User: The target is a surface antigen domain-containing protein from Hoeflea olei, possibly just one domain of it.

Target sequence: MSALTIDDSTTGAITPLSADSEIQSDSTVIRDLVGALGQAGMAEPQPWSNTLTGSAGVIGGVTAVADGARACRQFRTTRHSYDGVGMFEGRVCQRPDGGWDLLNFDRIGA

Starting binder, a 93-residue minibinder: MSEAKKLLLEGEELSSKIYKILKKNKKFSKEIIEEFRSLNREFAKFFYENIKLIFGGEKSEDEKKIIKELKKYRKEYRKFLKKVKKIAKKLKQ

The predicted pose of the binder on its target:
């Protein structure tokens, strides 16, 4: 349970809304956006928002990288959220079926 | 739009300070947490809607309006920071 979570449920072992849950939700939006970018889009800042969490940010610094046989993209994004503003980095790699896996999504220090 | 970027950074820093205070003390009310979340959501929406103007460097009639709104958010975050500091002091007592 994160410090900013409000838990209106009384059912015990449920998964309440938390900072980690919101980060995971935001990371899914970001993964899909980064994966869908064309070459021109990778060179430009890309805004995102998530109505489920109320978060928003700007993806930048998207670069193509190879991870073995997989086509991958390294990125950084700001994230404006209930936690305030942070900077995150991550990597997405393409699956054989054309979808994308998010390998990591980590807050980077000041 | 150098002033807009500076104001954006100030708002971000203020929000981070508030978050740290709220995180340190579990006794903050549900209402205070929701007030913070609402303000952050409004700021995030404003940021998303205006990102191209803020980071694009373009001059426009909208620049003055964006700066005015960013100053409003800075004022609201400063006001909220004072409020949570006051509450945190009472909770220690």
């Amino acid at each position: 349970m994160s410090a900013l979570t409000i838990d209106d449920s009384t059912t015990g072992a449920i998964t309440p809304l938390s900072a980690d849950s919101e980060i995971q939700s935001d990371s899914t939006v970001i993964r899909d956006l980064v994966g869908a970018l064309g070459q021109a889009g990778m060179a430009e800042p890309q805004p995102w928002s998530n109505t489920l969490t109320g978060s928003a940010g700007v993806i930048g610094g998207v670069t193509a990288v190879a991870d073995g046989a997989r086509a991958c993209r390294q990125f950084r994004t700001t994230r404006h959220s209930y936690d305030g503003v942070g900077m995150f980095e991550g990597r997405v790699c393409q699956r054989p079926d054309g979808g994308w896996d998010l390998l990591n999504f980590d807050r980077i220090g000041a | 739009m150098s002033e807009a970027k500076k104001l954006l950074l100030e708002g971000e820093e203020l929000s981070s300070k508030i978050y740290k205070i709220l995180k340190k003390n579990k006794k903050f009310s549900k209402e205070i947490i929701e007030e913070f979340r609402s303000l952050n959501r409004e700021f995030a929406k404003f940021f998303y809607e205006n990102i191209k103007l803020i980071f694009g460097g373009e001059k426009s009639e909208d620049e003055k309006k964006i700066i005015k709104e960013l100053k409003k958010y800075r004022k609201e975050y400063r006001k909220f920071l004072k409020k949570v500091k006051k509450i945190a002091k009472k909770l220690k007592q």

What is the site like?

Advisor: It spans strand residues of the target, including P47, A56, V58, H80 and V85, and loop residues such as I6, Y82, D83 and G84. All structures and binding outcomes here are computed, not measured. The starting binder has no reliably predicted placement. Each variant is compared with the parent, the best design so far.

User: Is the F55Y variant expected to keep, gain or lose binding?

Advisor: It is likely to gain binding, and becomes the parent. The complex now takes a definite arrangement, with Y55 on binder helix 2 against the target's V58. Tyrosine keeps the aromatic ring and adds a hydroxyl, which may suit a partly exposed position, though no hydrogen bond appears to explain the gain.

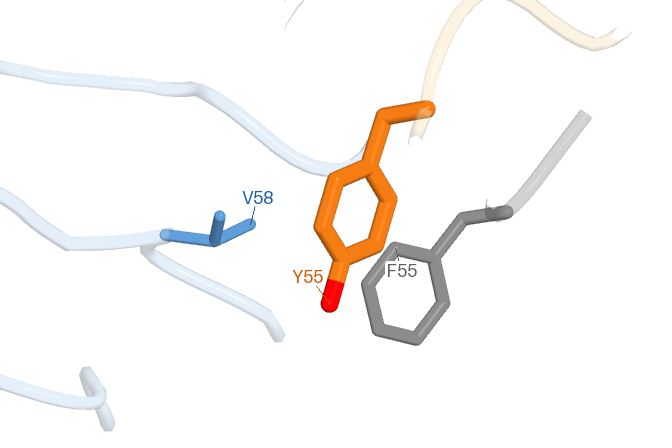
F55Y beside V58, with the old side chain in gray, the new one in orange and target residues in blue. Throughout, dashed lines are the polar contacts of just the one model drawn; the text follows the consensus of the predictions, so the two can differ.

User: Which way does E12I with R37K shift affinity?

Advisor: Predicted affinity drops sharply, so the parent stays. E12, on binder helix 1, hydrogen-bonds to the target's H80 and touches V85, while R37 on helix 2 lies against the target's I6 and Y82. The variant has no dependable pose. Isoleucine cannot make that hydrogen bond, and lysine lacks arginine's flat guanidinium group, so either could be responsible.

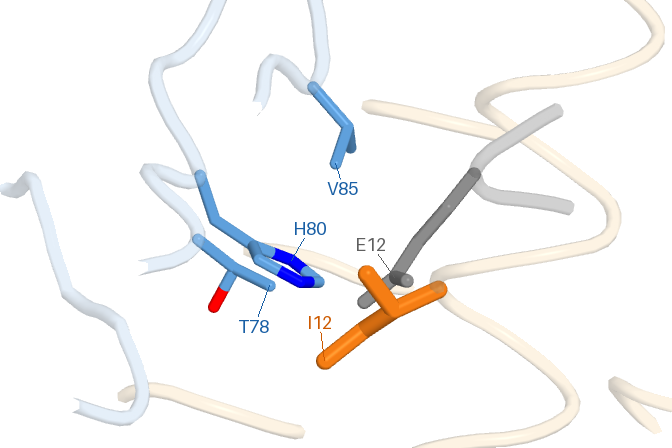
E12I near the target's T78, H80 and V85.

User: What does Y48R do to complex formation?

Advisor: Complex formation is predicted to be favoured, and Y48R is carried forward. On binder helix 2, the tyrosine rests on the target's S49 and A56. Arginine keeps both and hydrogen-bonds to the backbone of G54. A long hydrogen-bond donor seems to suit this exposed strand backbone, even though the binder's E12 loses touch with H80.

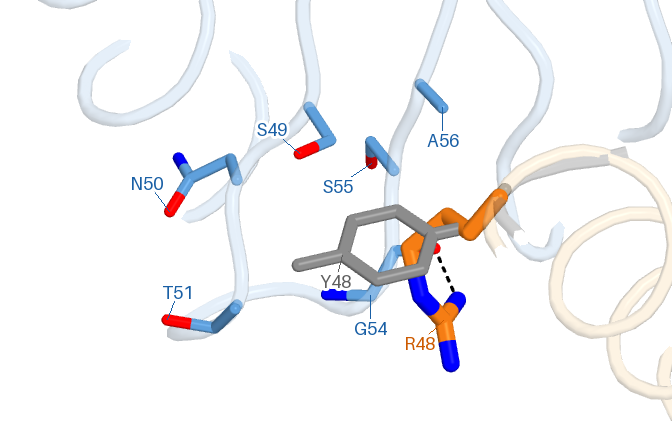
Y48R among the target's S49, G54, S55 and A56.

User: Does a variant with K20L, F43L and R48L keep, gain or lose binding?

Advisor: It is likely to lose a great deal, and is set aside. The binder's K20, on helix 1, has no lasting target contact, but F43 on helix 2 covers the target's H80 and V85, and R48 bonds to G54. The variant cannot be placed reliably. Leucine offers neither the ring nor the donor, so both losses plausibly matter.

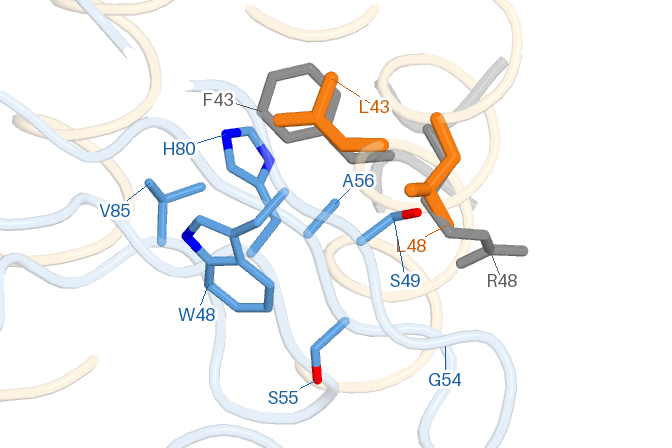
R48L and F43L laid onto the parent's pose, near the target's S49, G54, A56, H80 and V85.

User: In which direction do Y19K and Y55F move affinity?

Advisor: Steeply downward, by prediction, and the parent is unchanged. Y19 on binder helix 1 leans on the target's D83 and R107, and Y55 on V58. With both replaced, the pose becomes uncertain. Lysine would put a positive charge near R107, while Y55F undoes an earlier gain. Their shares cannot be separated.

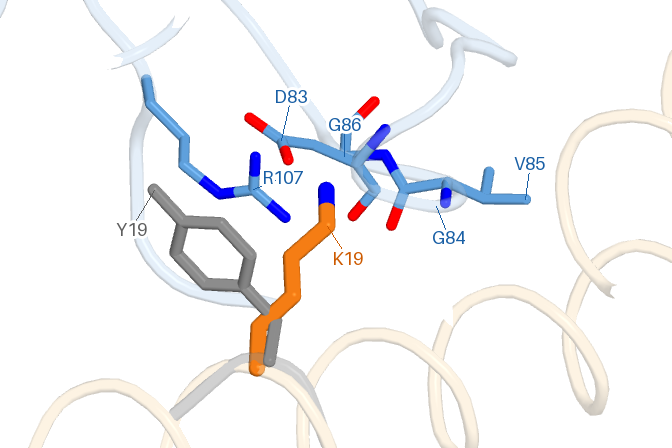
Y19K laid onto the parent's pose, near the target's D83 and R107.

User: How do L8I and R48Y affect complex formation?

Advisor: It is predicted to be strongly disfavoured, so neither is kept. L8 on binder helix 1 only grazes the target's H80, and isoleucine makes no regular contact. Y48 meets the target's W48, S49 and A56 but gives up the G54 hydrogen bond, and the return of E12's bond to H80 does not compensate. This fits a preference for arginine at 48, though L8I may add to the loss.

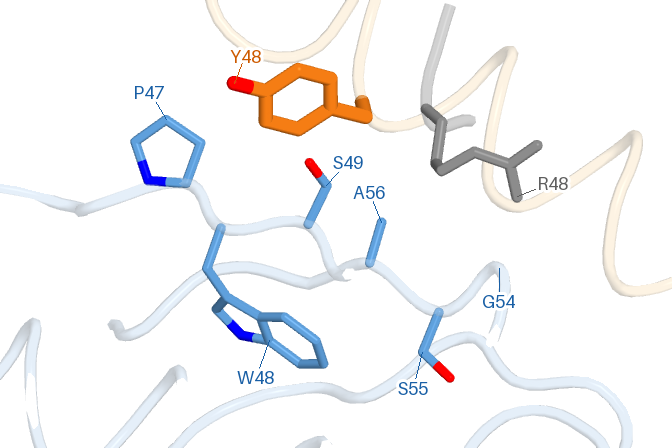
R48Y beside the target's W48, S49, G54 and A56.

User: Is R37Q expected to keep, gain or lose binding?

Advisor: It is likely to keep about the same binding, and the parent retains R37. Glutamine lies against the target's Y82 just as arginine does. That contact apparently needs no positive charge.

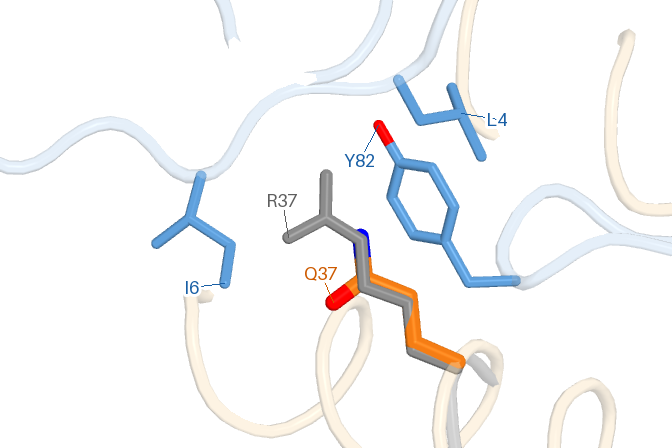
R37Q near the target's I6 and Y82, with the parent laid onto the new pose.

User: Which way does affinity go with K23A, F47L and R48K?

Advisor: Affinity likely drops, and the variant is not adopted. Binder position 23, on helix 1, goes from no regular contact to brushing the target's I14. On helix 2, F47 touches the target's A56, G57 and H80, whereas leucine reaches only H80. K48 keeps S49 but loses G54 and A56. The binder shifts, bringing E12 to H80 and K20 to A110. Charge alone may not be enough at 48, but the other mutations cloud that inference.

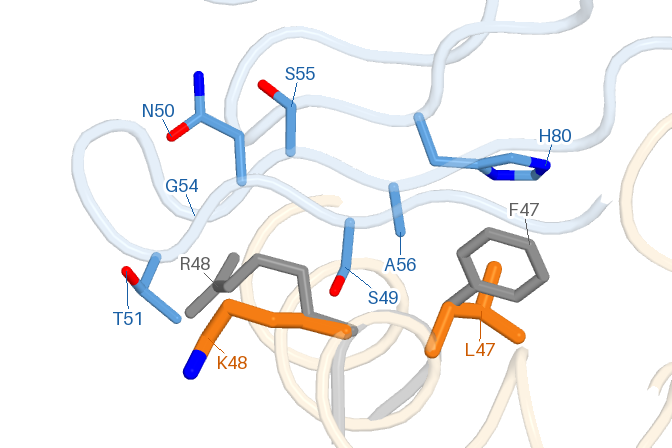
R48K and F47L near the target's S49, G54, A56 and H80, with the parent laid onto the new pose.

User: What is the effect of Y19R, F36V and N40F on complex formation?

Advisor: It is predicted to be heavily disfavoured, and the parent stands. All three binder residues face the target's Y82–G84 loop: Y19 and F36 touch D83, and N40 sits against Y82 and G84, hydrogen-bonding to the Y82 backbone. No trustworthy pose remains. Phenylalanine at 40 cannot make that bond and may crowd the loop, but the two lost rings could matter too.

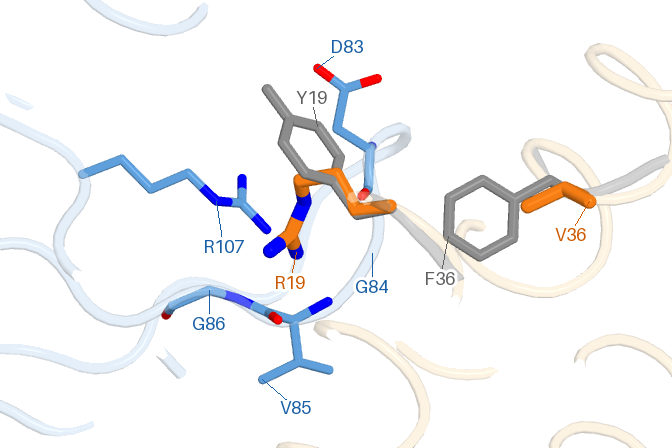
Y19R and F36V laid onto the parent's pose, near the target's D83, G84 and R107.

User: Does R37V with F47D keep, gain or lose binding?

Advisor: A large loss is likely, so both are discarded. The binder's R37 meets the target's Y82, and F47 covers A56, G57 and H80, but the variant finds no convincing placement. Aspartate would bury a charge on a largely nonpolar patch, and valine is short and a poor helix former. Either could contribute.

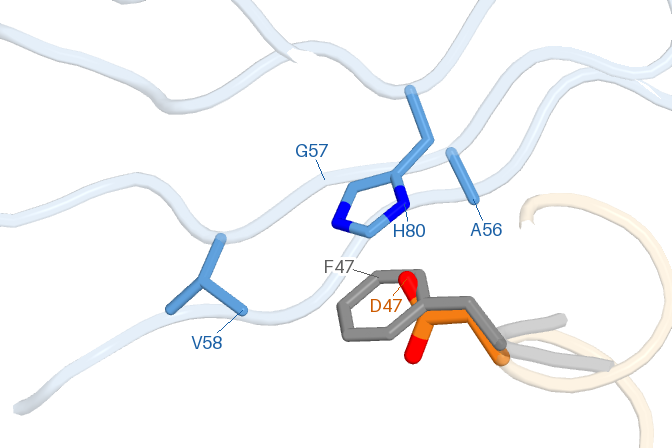
F47D laid onto the parent's pose, facing the target's A56, G57, V58 and H80.

User: Which way do Y19H and Y55F shift affinity?

Advisor: Downward, according to the prediction, so both tyrosines stay. The binder's H19 trades contact with the target's D83 and R107 for a hydrogen bond to the D83 backbone. F55 still touches V58, and E12 regains its bond to H80. The loss is milder than for Y19K with Y55F, suggesting that histidine is better tolerated than lysine at 19.

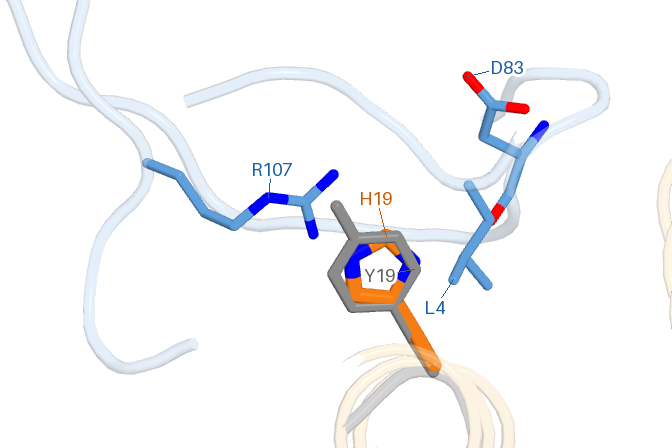
Y19H near the target's D83 and R107, with the parent laid onto the new pose.

User: What do S16M and I51L do to complex formation?

Advisor: They are predicted to favour it, and both enter the parent. S16 on binder helix 1 scarcely reaches the target's V85, whereas methionine extends across V85, G86 and M87. On helix 2, L51 keeps the target's P47 but loses V58. E12 returns to H80, and F36 leaves D83. The added nonpolar contact at 16 is a plausible cause, though it is not isolated.

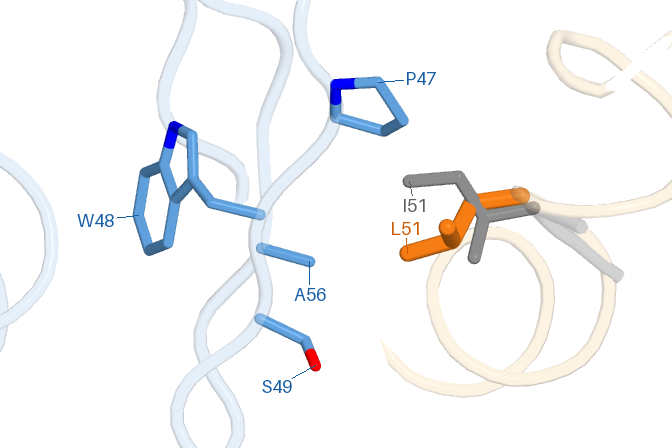
I51L near the target's P47, W48, S49 and A56, with the parent laid onto the new pose.

User: Is F47M expected to keep, gain or lose binding?

Advisor: It is likely to gain binding, and is carried forward. The binder's F47 touches the target's A56, G57, V58 and H80, while methionine keeps only H80. L51 now reaches G57 and V58, and R48 loses A56. The contacts do not clearly explain the gain, but a flexible nonpolar chain may let helix 2 settle better.

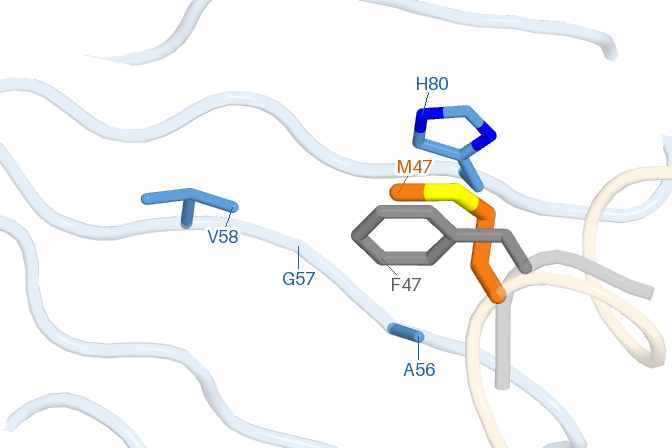
F47M facing the target's A56, G57, V58 and H80.

User: In which direction do S15N, L51G and K52N move affinity?

Advisor: Upward; affinity likely rises, and all three join the parent. N15 on binder helix 1 keeps serine's hydrogen bond to the target's V85 backbone and adds contact with G84. G51 gives up G57 and V58 and only skims the target's P47, as does N52, where lysine had no lasting contact. Meanwhile Y55 reaches P47 and R48 recovers A56. Removing bulk at 51 may let these neighbours approach, but no single mutation can take the credit.

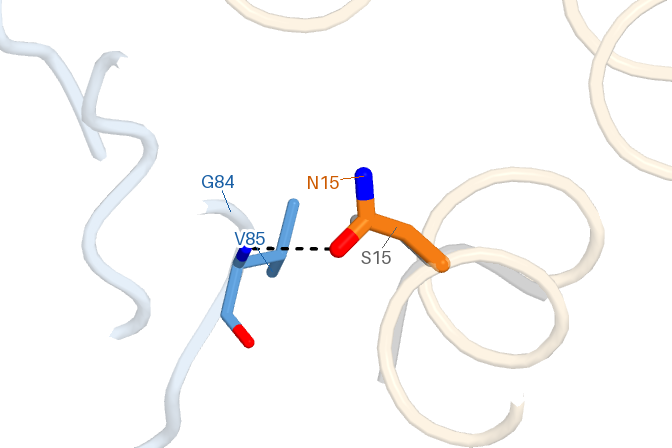
S15N beside the target's G84 and V85.

User: How do L22K, L53K and E76K affect complex formation?

Advisor: They are predicted to leave it essentially unaffected, so the parent stays. These positions, on binder helices 1, 2 and 3 respectively, make no sustained target contact before or after, which probably explains why the added positive charge matters little.

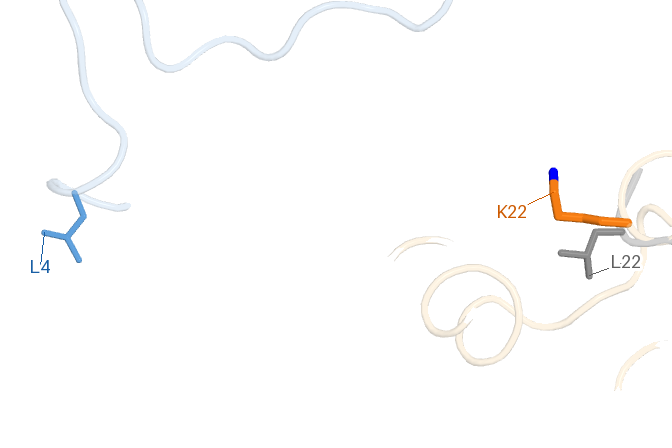
L22K with the target's L4.

User: Does K30E keep, gain or lose binding?

Advisor: It is likely to keep similar binding, and is not adopted. K30 on binder helix 2 rests on the target's I6. With glutamate the pose shifts, and the side chain just brushes A13. This position appears to tolerate either charge.

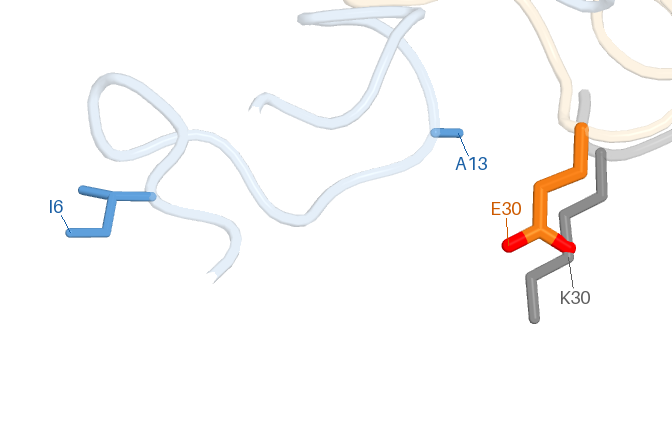
K30E near the target's I6 and A13.

User: Which design is best overall, and what does this target want from a binder?

Advisor: The best carries S15N, S16M, F47M, Y48R, I51G, K52N and F55Y. It is predicted to bind far better than the start, with a confidently modelled interface.

Final sequence: MSEAKKLLLEGEELNMKIYKILKKNKKFSKEIIEEFRSLNREFAKFMRENGNLIYGGEKSEDEKKIIKELKKYRKEYRKFLKKVKKIAKKLKQ

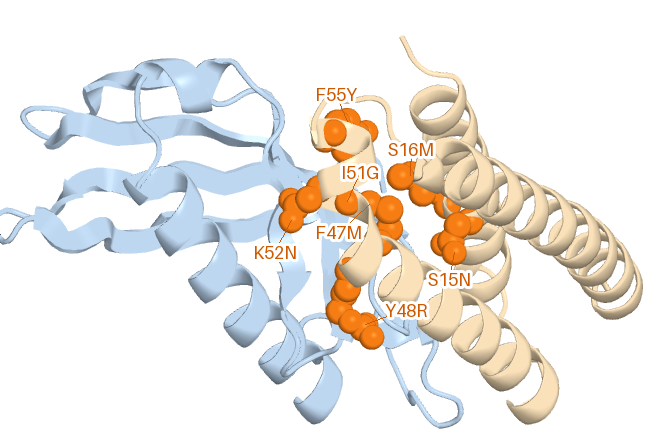
The final complex, with the target in pale blue, the binder in pale orange and side chains that differ from the start as orange spheres.

The predictions favour two helices that combine nonpolar contact with hydrogen bonds to the target's backbone. The clearest preferences, each from a lone mutation, are on binder helix 2: arginine at 48 to reach the G54 backbone, tyrosine at 55 over the target's P45, P47 and V58, and methionine at 47 against H80.

Support for the rest comes from combined mutations and modelled contacts. Around the target's H80 and V85, the favoured binder has polar E12 and N15 for hydrogen bonds, and nonpolar M16, F43 and A44 for cover. Its N40 bonds to the target's Y82 backbone, its Y19 meets R107, and position 51 can be small. Its K26 and R37 form salt bridges with the target's D8 and D83, although glutamine at 37 does about as well in an earlier parent.

The predictions argue against replacing R48 or Y55, and more tentatively against aspartate at 47, a positive charge at 19, or nonpolar residues at 12 and 40. Charge changes away from the centre of the interface offer no predicted gain.